# Designing a minibinder against a bacteriocin transport accessory protein

The target is a bacteriocin transport accessory protein from Bacillota.

Target sequence: MKKIICFLLSILVLWGCSSTDTASKIQIQGIENINYEKLTQNLNSNVKFILYIGRPDCGDCQEFYPILEEYIENHEGSGIYYLNIKDFRDRAKAESATKEEKDFYDNLYKELHFDWTPTIHIISNGKFIKTYQYLDEDYIEIKDREKQKAKRQEFLDQFQVFMDDYFKEDL

Starting binder: MSVEEQLSPEAREKLHRRYRALLELYPDESEEVRQDRFARYARRALRENGLEPTLDNVEEIYRAMRDYYESNQ

A model of the two together, with the target as the first chain:
């Protein structure tokens, strides 16, 4: 009687060690536009996704975007959300802009943890776990054309590694 | 006191240097694109000096750097 009870209690203790579930990875095909409402829903969910923050009228974005397109086109099954912030910026800059429109744009940088476009985030369970930004602060001060070109290539190589770590890890 | 005047002398000198560097690297870009590229540096300088990196503050700093450069051509 007592020996059987002790055995059953030992079995019950072994079932009490459950790990926390990992976030479910969203499968995205190509470059998919996302609006802020849907992005906010994803940020409040137990999901994992990759996010490009940019604008078509941003100079560094214009240089970088073809490289992002080439990566996605050359890697079957890859995909990324695109938050295009152009309209938010245009509203905040308008002569008729309200305080709310200005504050919304200014708060985007804080809420989405970026200070520069283009920016790519990997986000898991509402946490910004890894970030890529094209070019550093000092690249504009490199006077030598070949060193300037080499610096840009360094950032493009880092982009490949960043994206490969996210997409090829599961292969 | 203007936002630009609230920056340290070292931060202002760095911003002047970076404004000139953008002109040298991208001589044919519009002012709108130059202002946009410069915003990164203005935002960083504001934050490092305990100031809010708002769109309005960033634009004020850009105009101050541009006006200084044009007056000293």
């Amino acid at each position: 009687m007592k020996k059987i009870i002790c055995f059953l209690l030992s079995i019950l203790v072994l079932w009490g060690c459950s790990s926390t579930d990992t976030a479910s990875k969203i499968q995205i095909q190509g470059i998919e536009n996302i609006n802020y409402e849907k992005l906010t829903q994803n940020l409040n969910s137990n999901v994992k996704f990759i996010l490009y923050i940019g604008r078509p009228d941003c100079g560094d974005c214009q240089e970088f975007y073809p490289i992002l397109e080439e990566y996605i086109e050359n890697h079957e099954g890859s995909g990324i959300y695109y938050l295009n912030i152009k309209d938010f910026r245009d509203r905040a800059k308008a002569e008729s802009a309200t305080k709310e429109e200005k504050d919304f744009y200014d708060n985007l940088y804080k809420e989405l943890h970026f200070d520069w476009t283009p920016t790519i985030h990997i986000i898991s369970n509402g946490k910004f776990i890894k970030t890529y930004q094209y070019l550093d602060e000092d690249y504009i001060e490199i006077k030598d054309r070949e060193k300037q070109k080499a610096k840009r290539q360094e950032f493009l190589d880092q982009f490949q590694v960043f994206m490969d770590d996210y997409f090829k890890e599961d292969l | 006191m203007s936002v630009e005047e609230q920056l340290s002398p070292e931060a202002r000198e760095k911003l002047h240097r970076r404004y000139r560097a953008l002109l040298e690297l991208y001589p044919d870009e519009s002012e709108e694109v130059r202002q946009d590229r410069f915003a990164r540096y203005a935002r960083r300088a504001l934050r490092e000096n305990g100031l809010e990196p708002t769109l309005d503050n960033v634009e004020e700093i850009y105009r101050a750097m541009r006006d200084y450069y044009e007056s000293n051509q």

Nothing here is measured: every structure and every outcome is a computed prediction.

1. What happens when the binder takes p.Arg17Asn + p.Tyr26Gln + p.Leu55Lys, in helix 1, the following loop and helix 3? Prediction: a large loss of affinity, and the starting design stays. Originally, binder Arg17 forms a salt bridge with target Glu141, and binder Tyr26 hydrogen-bonds to target Tyr139 and Arg152. Binder Leu55 nestles among target Ala92, Lys93 and Tyr105. The candidate cannot be placed reliably on the target, so its contacts are unknown and no single mutation can be blamed.

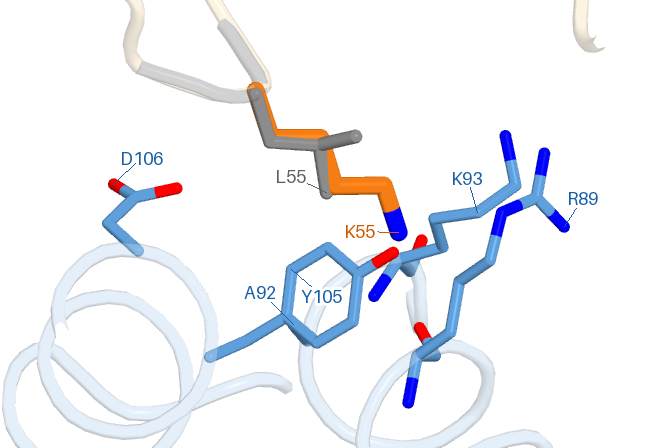
Binder p.Leu55Lys, overlaid on the earlier design's pose, with the old side chain gray, the new one orange, and target Arg89, Ala92, Lys93, Tyr105 and Asp106 blue. Here and below, any dashes link polar atoms that lie close in one sampled model; some don't hold up in repeat predictions, and the text doesn't count them.

2. What does an aromatic ring in helix 1, p.Leu25Phe, do? Prediction: affinity is essentially unchanged, so leucine remains. Both side chains touch target Ile140 and Gln148, while phenylalanine trades target Tyr139 for Arg152. Extra hydrophobic bulk seems only to rearrange the packing.

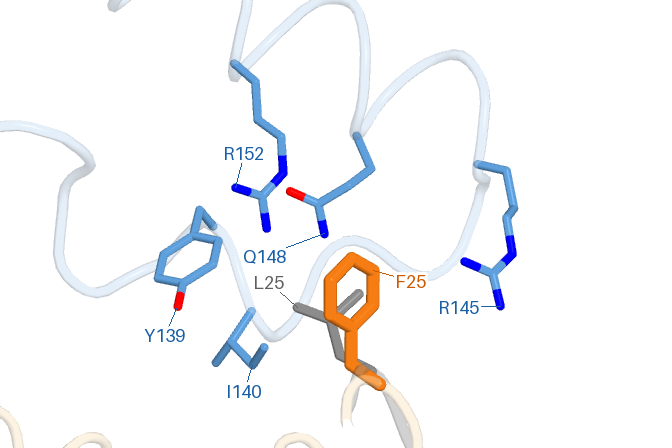
Binder p.Leu25Phe with target Tyr139, Ile140, Arg145, Gln148 and Arg152.

3. How does p.Leu22Asn + p.Glu24Val + p.Tyr26Ser fare, in helix 1 and the loop beyond? Prediction: the modelled interaction gets much weaker, and the candidate is dropped. Binder Asn22 still meets target Ile140, but offers a polar amide to a hydrophobic partner. Valine gives up the salt bridge to target Lys143, and serine loses tyrosine's hydrogen bonds to target Tyr139 and Arg152. Any of these changes could contribute.

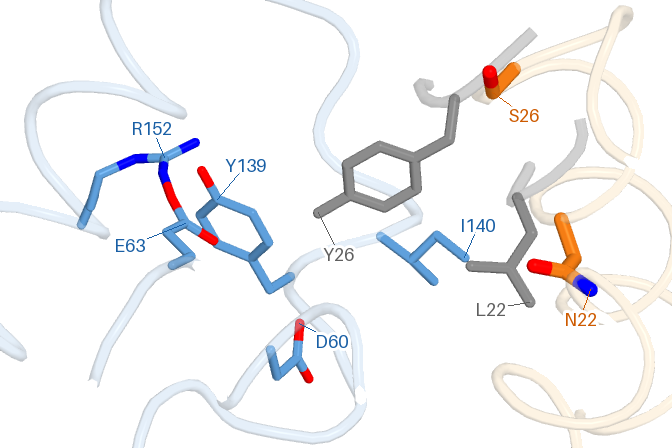
Binder p.Leu22Asn + p.Tyr26Ser with target Asp60, Glu63, Tyr139, Ile140 and Arg152.

4. What follows from p.Arg17Tyr + p.Arg37Lys + p.Leu55Arg, one mutation in each helix? Prediction: computed affinity falls steeply, and the starting design stands. The original binder Arg37 lies against target Gly59 and pairs with target Asp60. This candidate has no dependable placement, so new contacts cannot explain the result. Like candidate 1, it removes binder Arg17 and puts a positive charge at a position facing target Lys93, making both changes suspects.

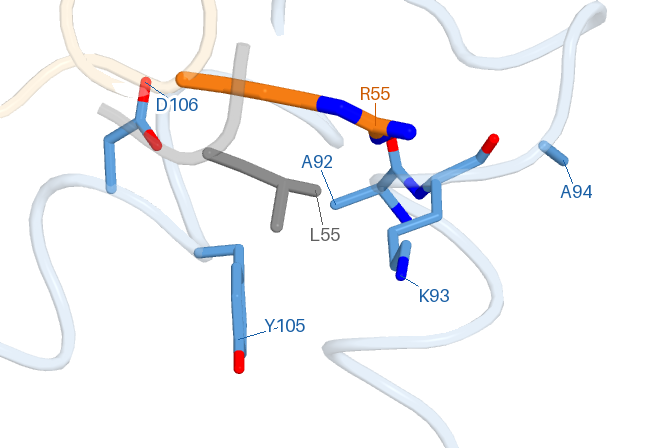
Binder p.Leu55Arg with target Ala92, Lys93, Ala94, Tyr105 and Asp106.

5. What about a shorter, neutral side chain in helix 2, p.Arg40Asn? Prediction: modelled affinity rises, making this the best design so far. Asparagine keeps arginine's contact with target Trp116 and adds a hydrogen bond to the backbone of target Thr117, which suggests that a compact amide fits this spot. Contacts also shift elsewhere: binder Arg18 exchanges its salt bridge with target Glu137 for a hydrogen bond to that residue's backbone, and binder Tyr26 leaves target Tyr139 and bonds to target Glu63.

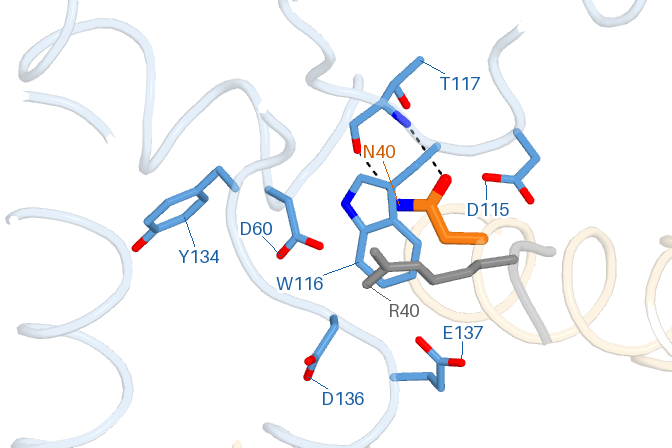
Binder p.Arg40Asn with target residues including Asp115, Trp116, Thr117 and Glu137.

6. How does helix 1 respond to a polar replacement, p.Leu25Gln? Prediction: a gain in affinity, and the mutation is carried forward. Leucine at this stage only leans on target Ile140. Glutamine preserves that contact while hydrogen-bonding to the Ile140 backbone and to target Gln148. Since phenylalanine makes no difference in candidate 2, the site appears to reward hydrogen bonding more than bulk.

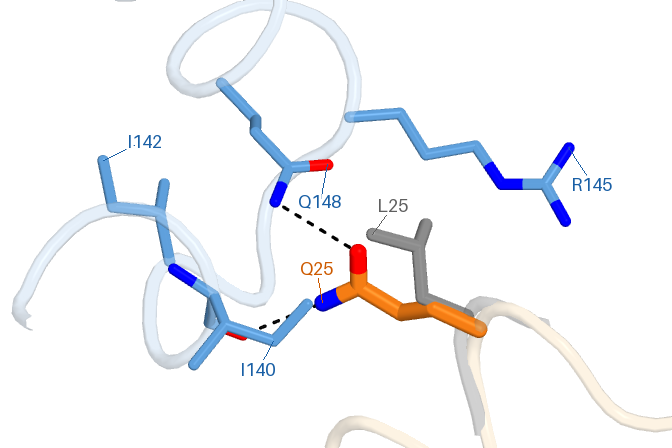
Binder p.Leu25Gln with target Ile140, Ile142, Arg145 and Gln148.

7. What is the effect of removing a charge from helix 3 with p.Glu59Gln? Prediction: the modelled interaction holds steady, and glutamate is retained. Its salt bridge with target Lys93 dwindles to a glancing contact with glutamine. The ion pair may be worth little, as is common where water competes for the charges.

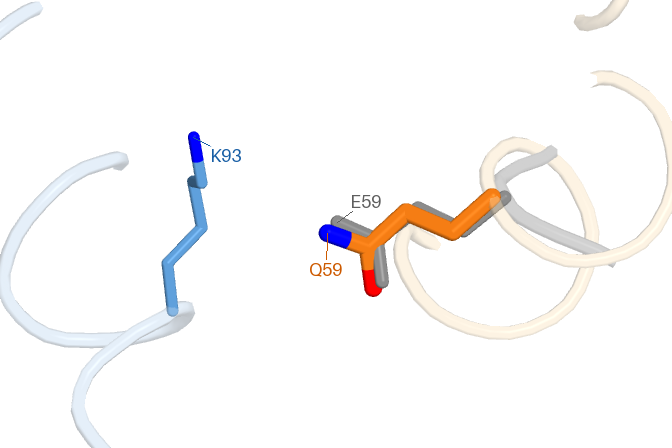
Binder p.Glu59Gln with target Lys93.

8. What comes of p.Ala21Leu + p.Glu32Ile + p.Asp36Ser, across helices 1 and 2? Prediction: the set is expected to stabilize the complex, and it joins the best design so far. Binder Leu21 reaches target Glu141 as well as Ile140, which alanine already touches. Binder Ile32 rests against target Asp57, where glutamate brings a like charge close. Binder Ser36 forfeits a salt bridge to target Arg55 but adds a hydrogen bond to the backbone of target Asp57, keeping the contacts with target Cys58 and Gly59. Less repulsion and closer packing are plausible reasons, though the credit cannot be divided.

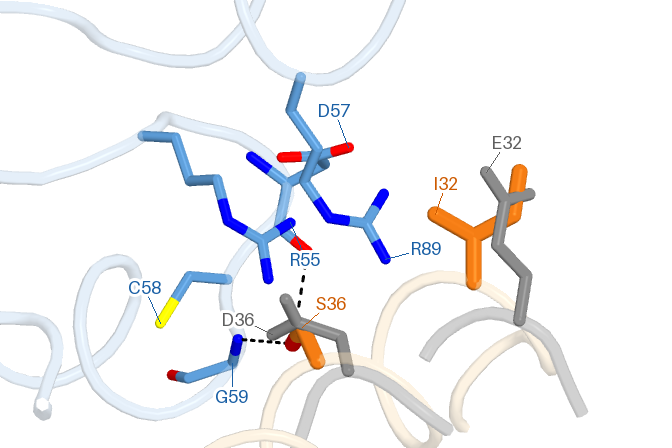
Binder p.Glu32Ile + p.Asp36Ser with target Arg55, Asp57, Cys58, Gly59 and Arg89.

9. Where does p.Arg43Tyr + p.Leu55Met + p.Glu59Gln, in helices 2 and 3, leave the design? Prediction: affinity stays about level, and none of these is adopted. Tyrosine keeps arginine's contact with target Tyr109 and adds target Asp115. Methionine stays against target Lys93 and Tyr105, swapping Ala92 for Arg89, while glutamine again loses the salt bridge to Lys93. Another hydrophobic residue seems acceptable at binder position 55, although opposing effects could be cancelling.

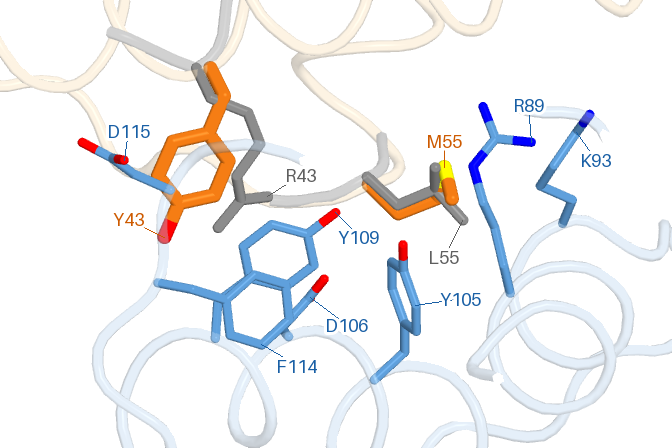
Binder p.Arg43Tyr + p.Leu55Met with target residues including Arg89, Lys93, Tyr105, Tyr109 and Asp115.

10. What does p.Thr54His do in the loop before helix 3? Prediction: neither a gain nor a loss, so threonine stays. Histidine sits against target Asp106 just as threonine does, and its ring finds no additional partner, which may be why little changes.

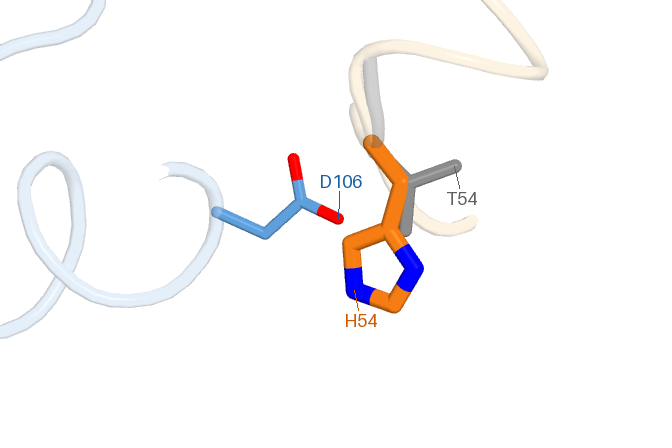
Binder p.Thr54His with target Asp106.

11. What if a charge in helix 3 is reversed, with p.Glu59Arg? Prediction: computed affinity hardly moves, and the mutation is set aside. Arginine still lies alongside target Lys93 but cannot form glutamate's salt bridge. Together with the glutamine candidates, this suggests that charge matters little at binder position 59.

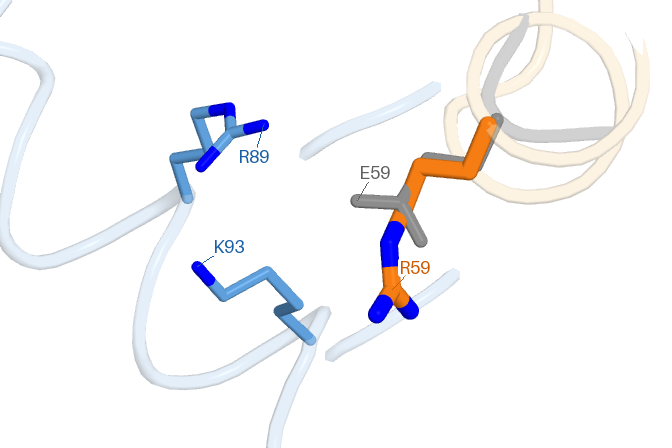
Binder p.Glu59Arg with target Arg89 and Lys93.

12. How does p.Tyr26Lys play out in the loop after helix 1? Prediction: the complex is about as stable as before, and tyrosine is kept. A hydrogen bond to target Glu63 becomes a salt bridge with the same residue. One polar link apparently substitutes for another, so the aromatic ring seems dispensable in this design.

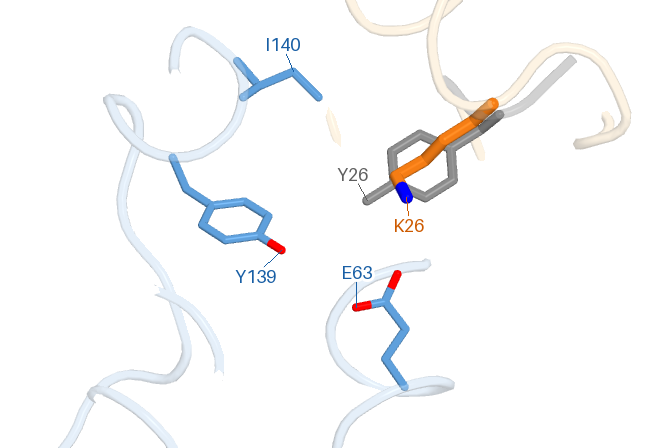
Binder p.Tyr26Lys with target Glu63, Tyr139 and Ile140.

13. What does a positive charge in helix 2, p.Ile32Arg, bring? Prediction: no appreciable change in affinity, so isoleucine remains. Arginine keeps the packing against target Asp57 and forms salt bridges with target Asp57 and Asp90. It also approaches target Lys86, Arg89 and Lys93, so attraction and repulsion may offset each other on this patch of mixed charge.

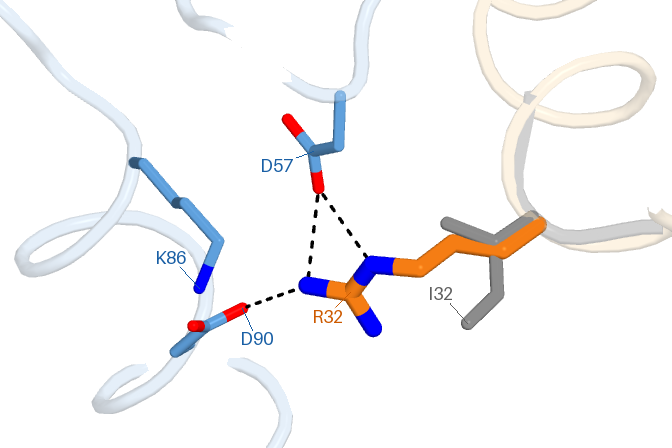
Binder p.Ile32Arg with target Asp57, Lys86 and Asp90.

14. What happens with p.Arg47Tyr, late in helix 2? Prediction: the modelled interaction is about equally strong, and the best design so far is unchanged. Arginine touches target Asp115 and forms a salt bridge with it, whereas tyrosine makes no lasting contact. Perhaps the bridge is expendable because binder Arg44 also pairs with that aspartate.

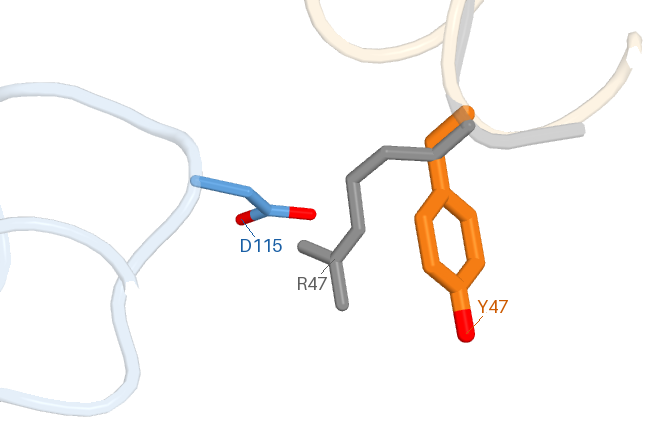
Binder p.Arg47Tyr with target Asp115.

15. And a larger ring at the same position, p.Arg47Trp? Prediction: affinity is again much the same, and arginine stays. Tryptophan likewise lets go of target Asp115 without settling on another partner, supporting the inference that this position contributes little.

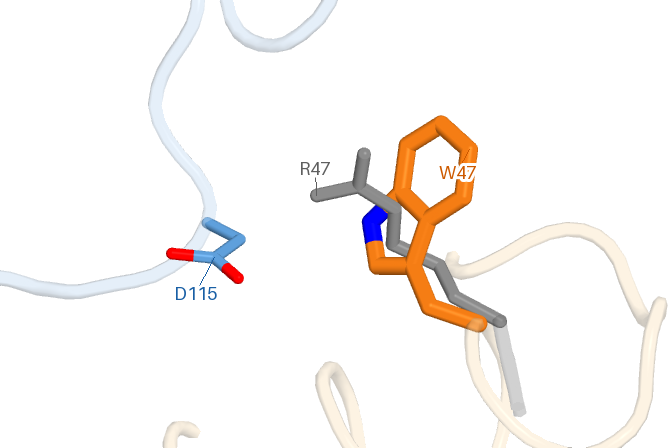
Binder p.Arg47Trp with target Asp115.

16. How does a hydrophobic ring, p.Thr54Phe, fare in the loop before helix 3? Prediction: it neither stabilizes nor destabilizes the complex noticeably, and it is not kept. Like threonine and histidine, phenylalanine contacts only target Asp106, so the position appears tolerant of both size and polarity.

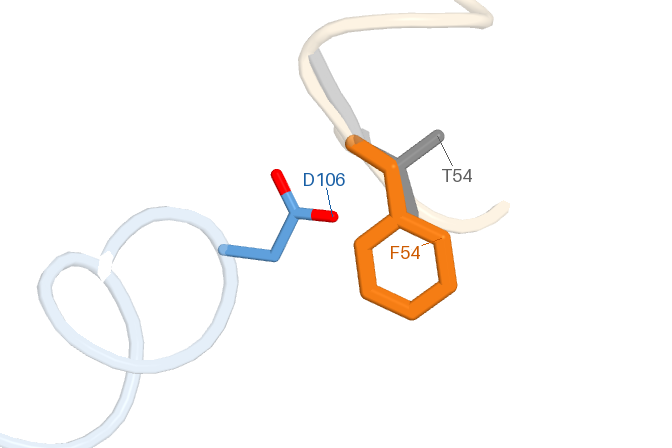
Binder p.Thr54Phe with target Asp106.

The best design overall is candidate 8, which carries p.Ala21Leu + p.Leu25Gln + p.Glu32Ile + p.Asp36Ser + p.Arg40Asn and shows a large predicted gain over the start, with a confidently modelled interface.

Final binder: MSVEEQLSPEAREKLHRRYRLLLEQYPDESEIVRQSRFANYARRALRENGLEPTLDNVEEIYRAMRDYYESNQ

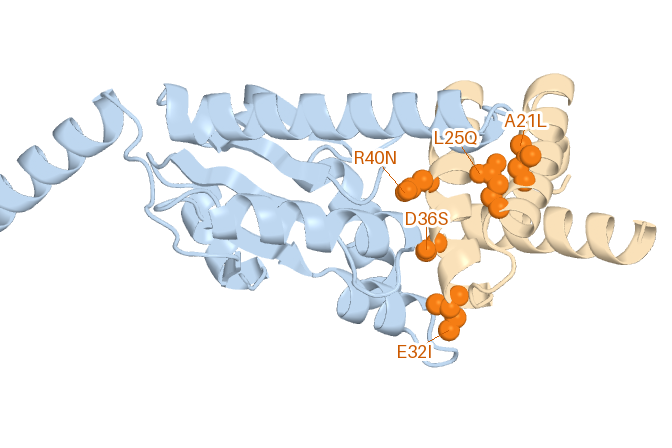
The whole final complex, with the target pale blue, the binder pale orange and the side chains that differ from the start as orange spheres.

What does this target want from a binder? The predictions favor neutral polar side chains that reach its backbone. The clearest cases, each tested alone, are binder Asn40 at target Thr117 and binder Gln25 at target Ile140. They also favor, as a group, hydrophobic Leu21 and Ile32 with a small polar Ser36 on the binder, a combination that removes acidic side chains near target Asp57.

In the model, binder Leu21, Leu22 and Tyr41 gather around target Ile140, while binder Leu55 supplies a hydrophobic contact at target Ala92, Lys93 and Tyr105. Arginines meet the acidic patches: binder Arg17 and Arg18 at target Glu141, binder Arg37 at target Asp60 and Glu63, and binder Arg44 at target Asp115 and Glu137. None of these binder residues is tested alone. At binder position 26, either tyrosine or lysine can reach target Glu63.

The predictions disfavor the combinations that replace binder Arg17 while making position 55 positive, and the one that makes position 22 polar while stripping contacts from positions 24 and 26. They show no benefit from aromatic rings at binder positions 25, 47 or 54, or from arginine at 32 or 59. A salt bridge gained or lost is, by itself, a poor guide to predicted affinity for this target.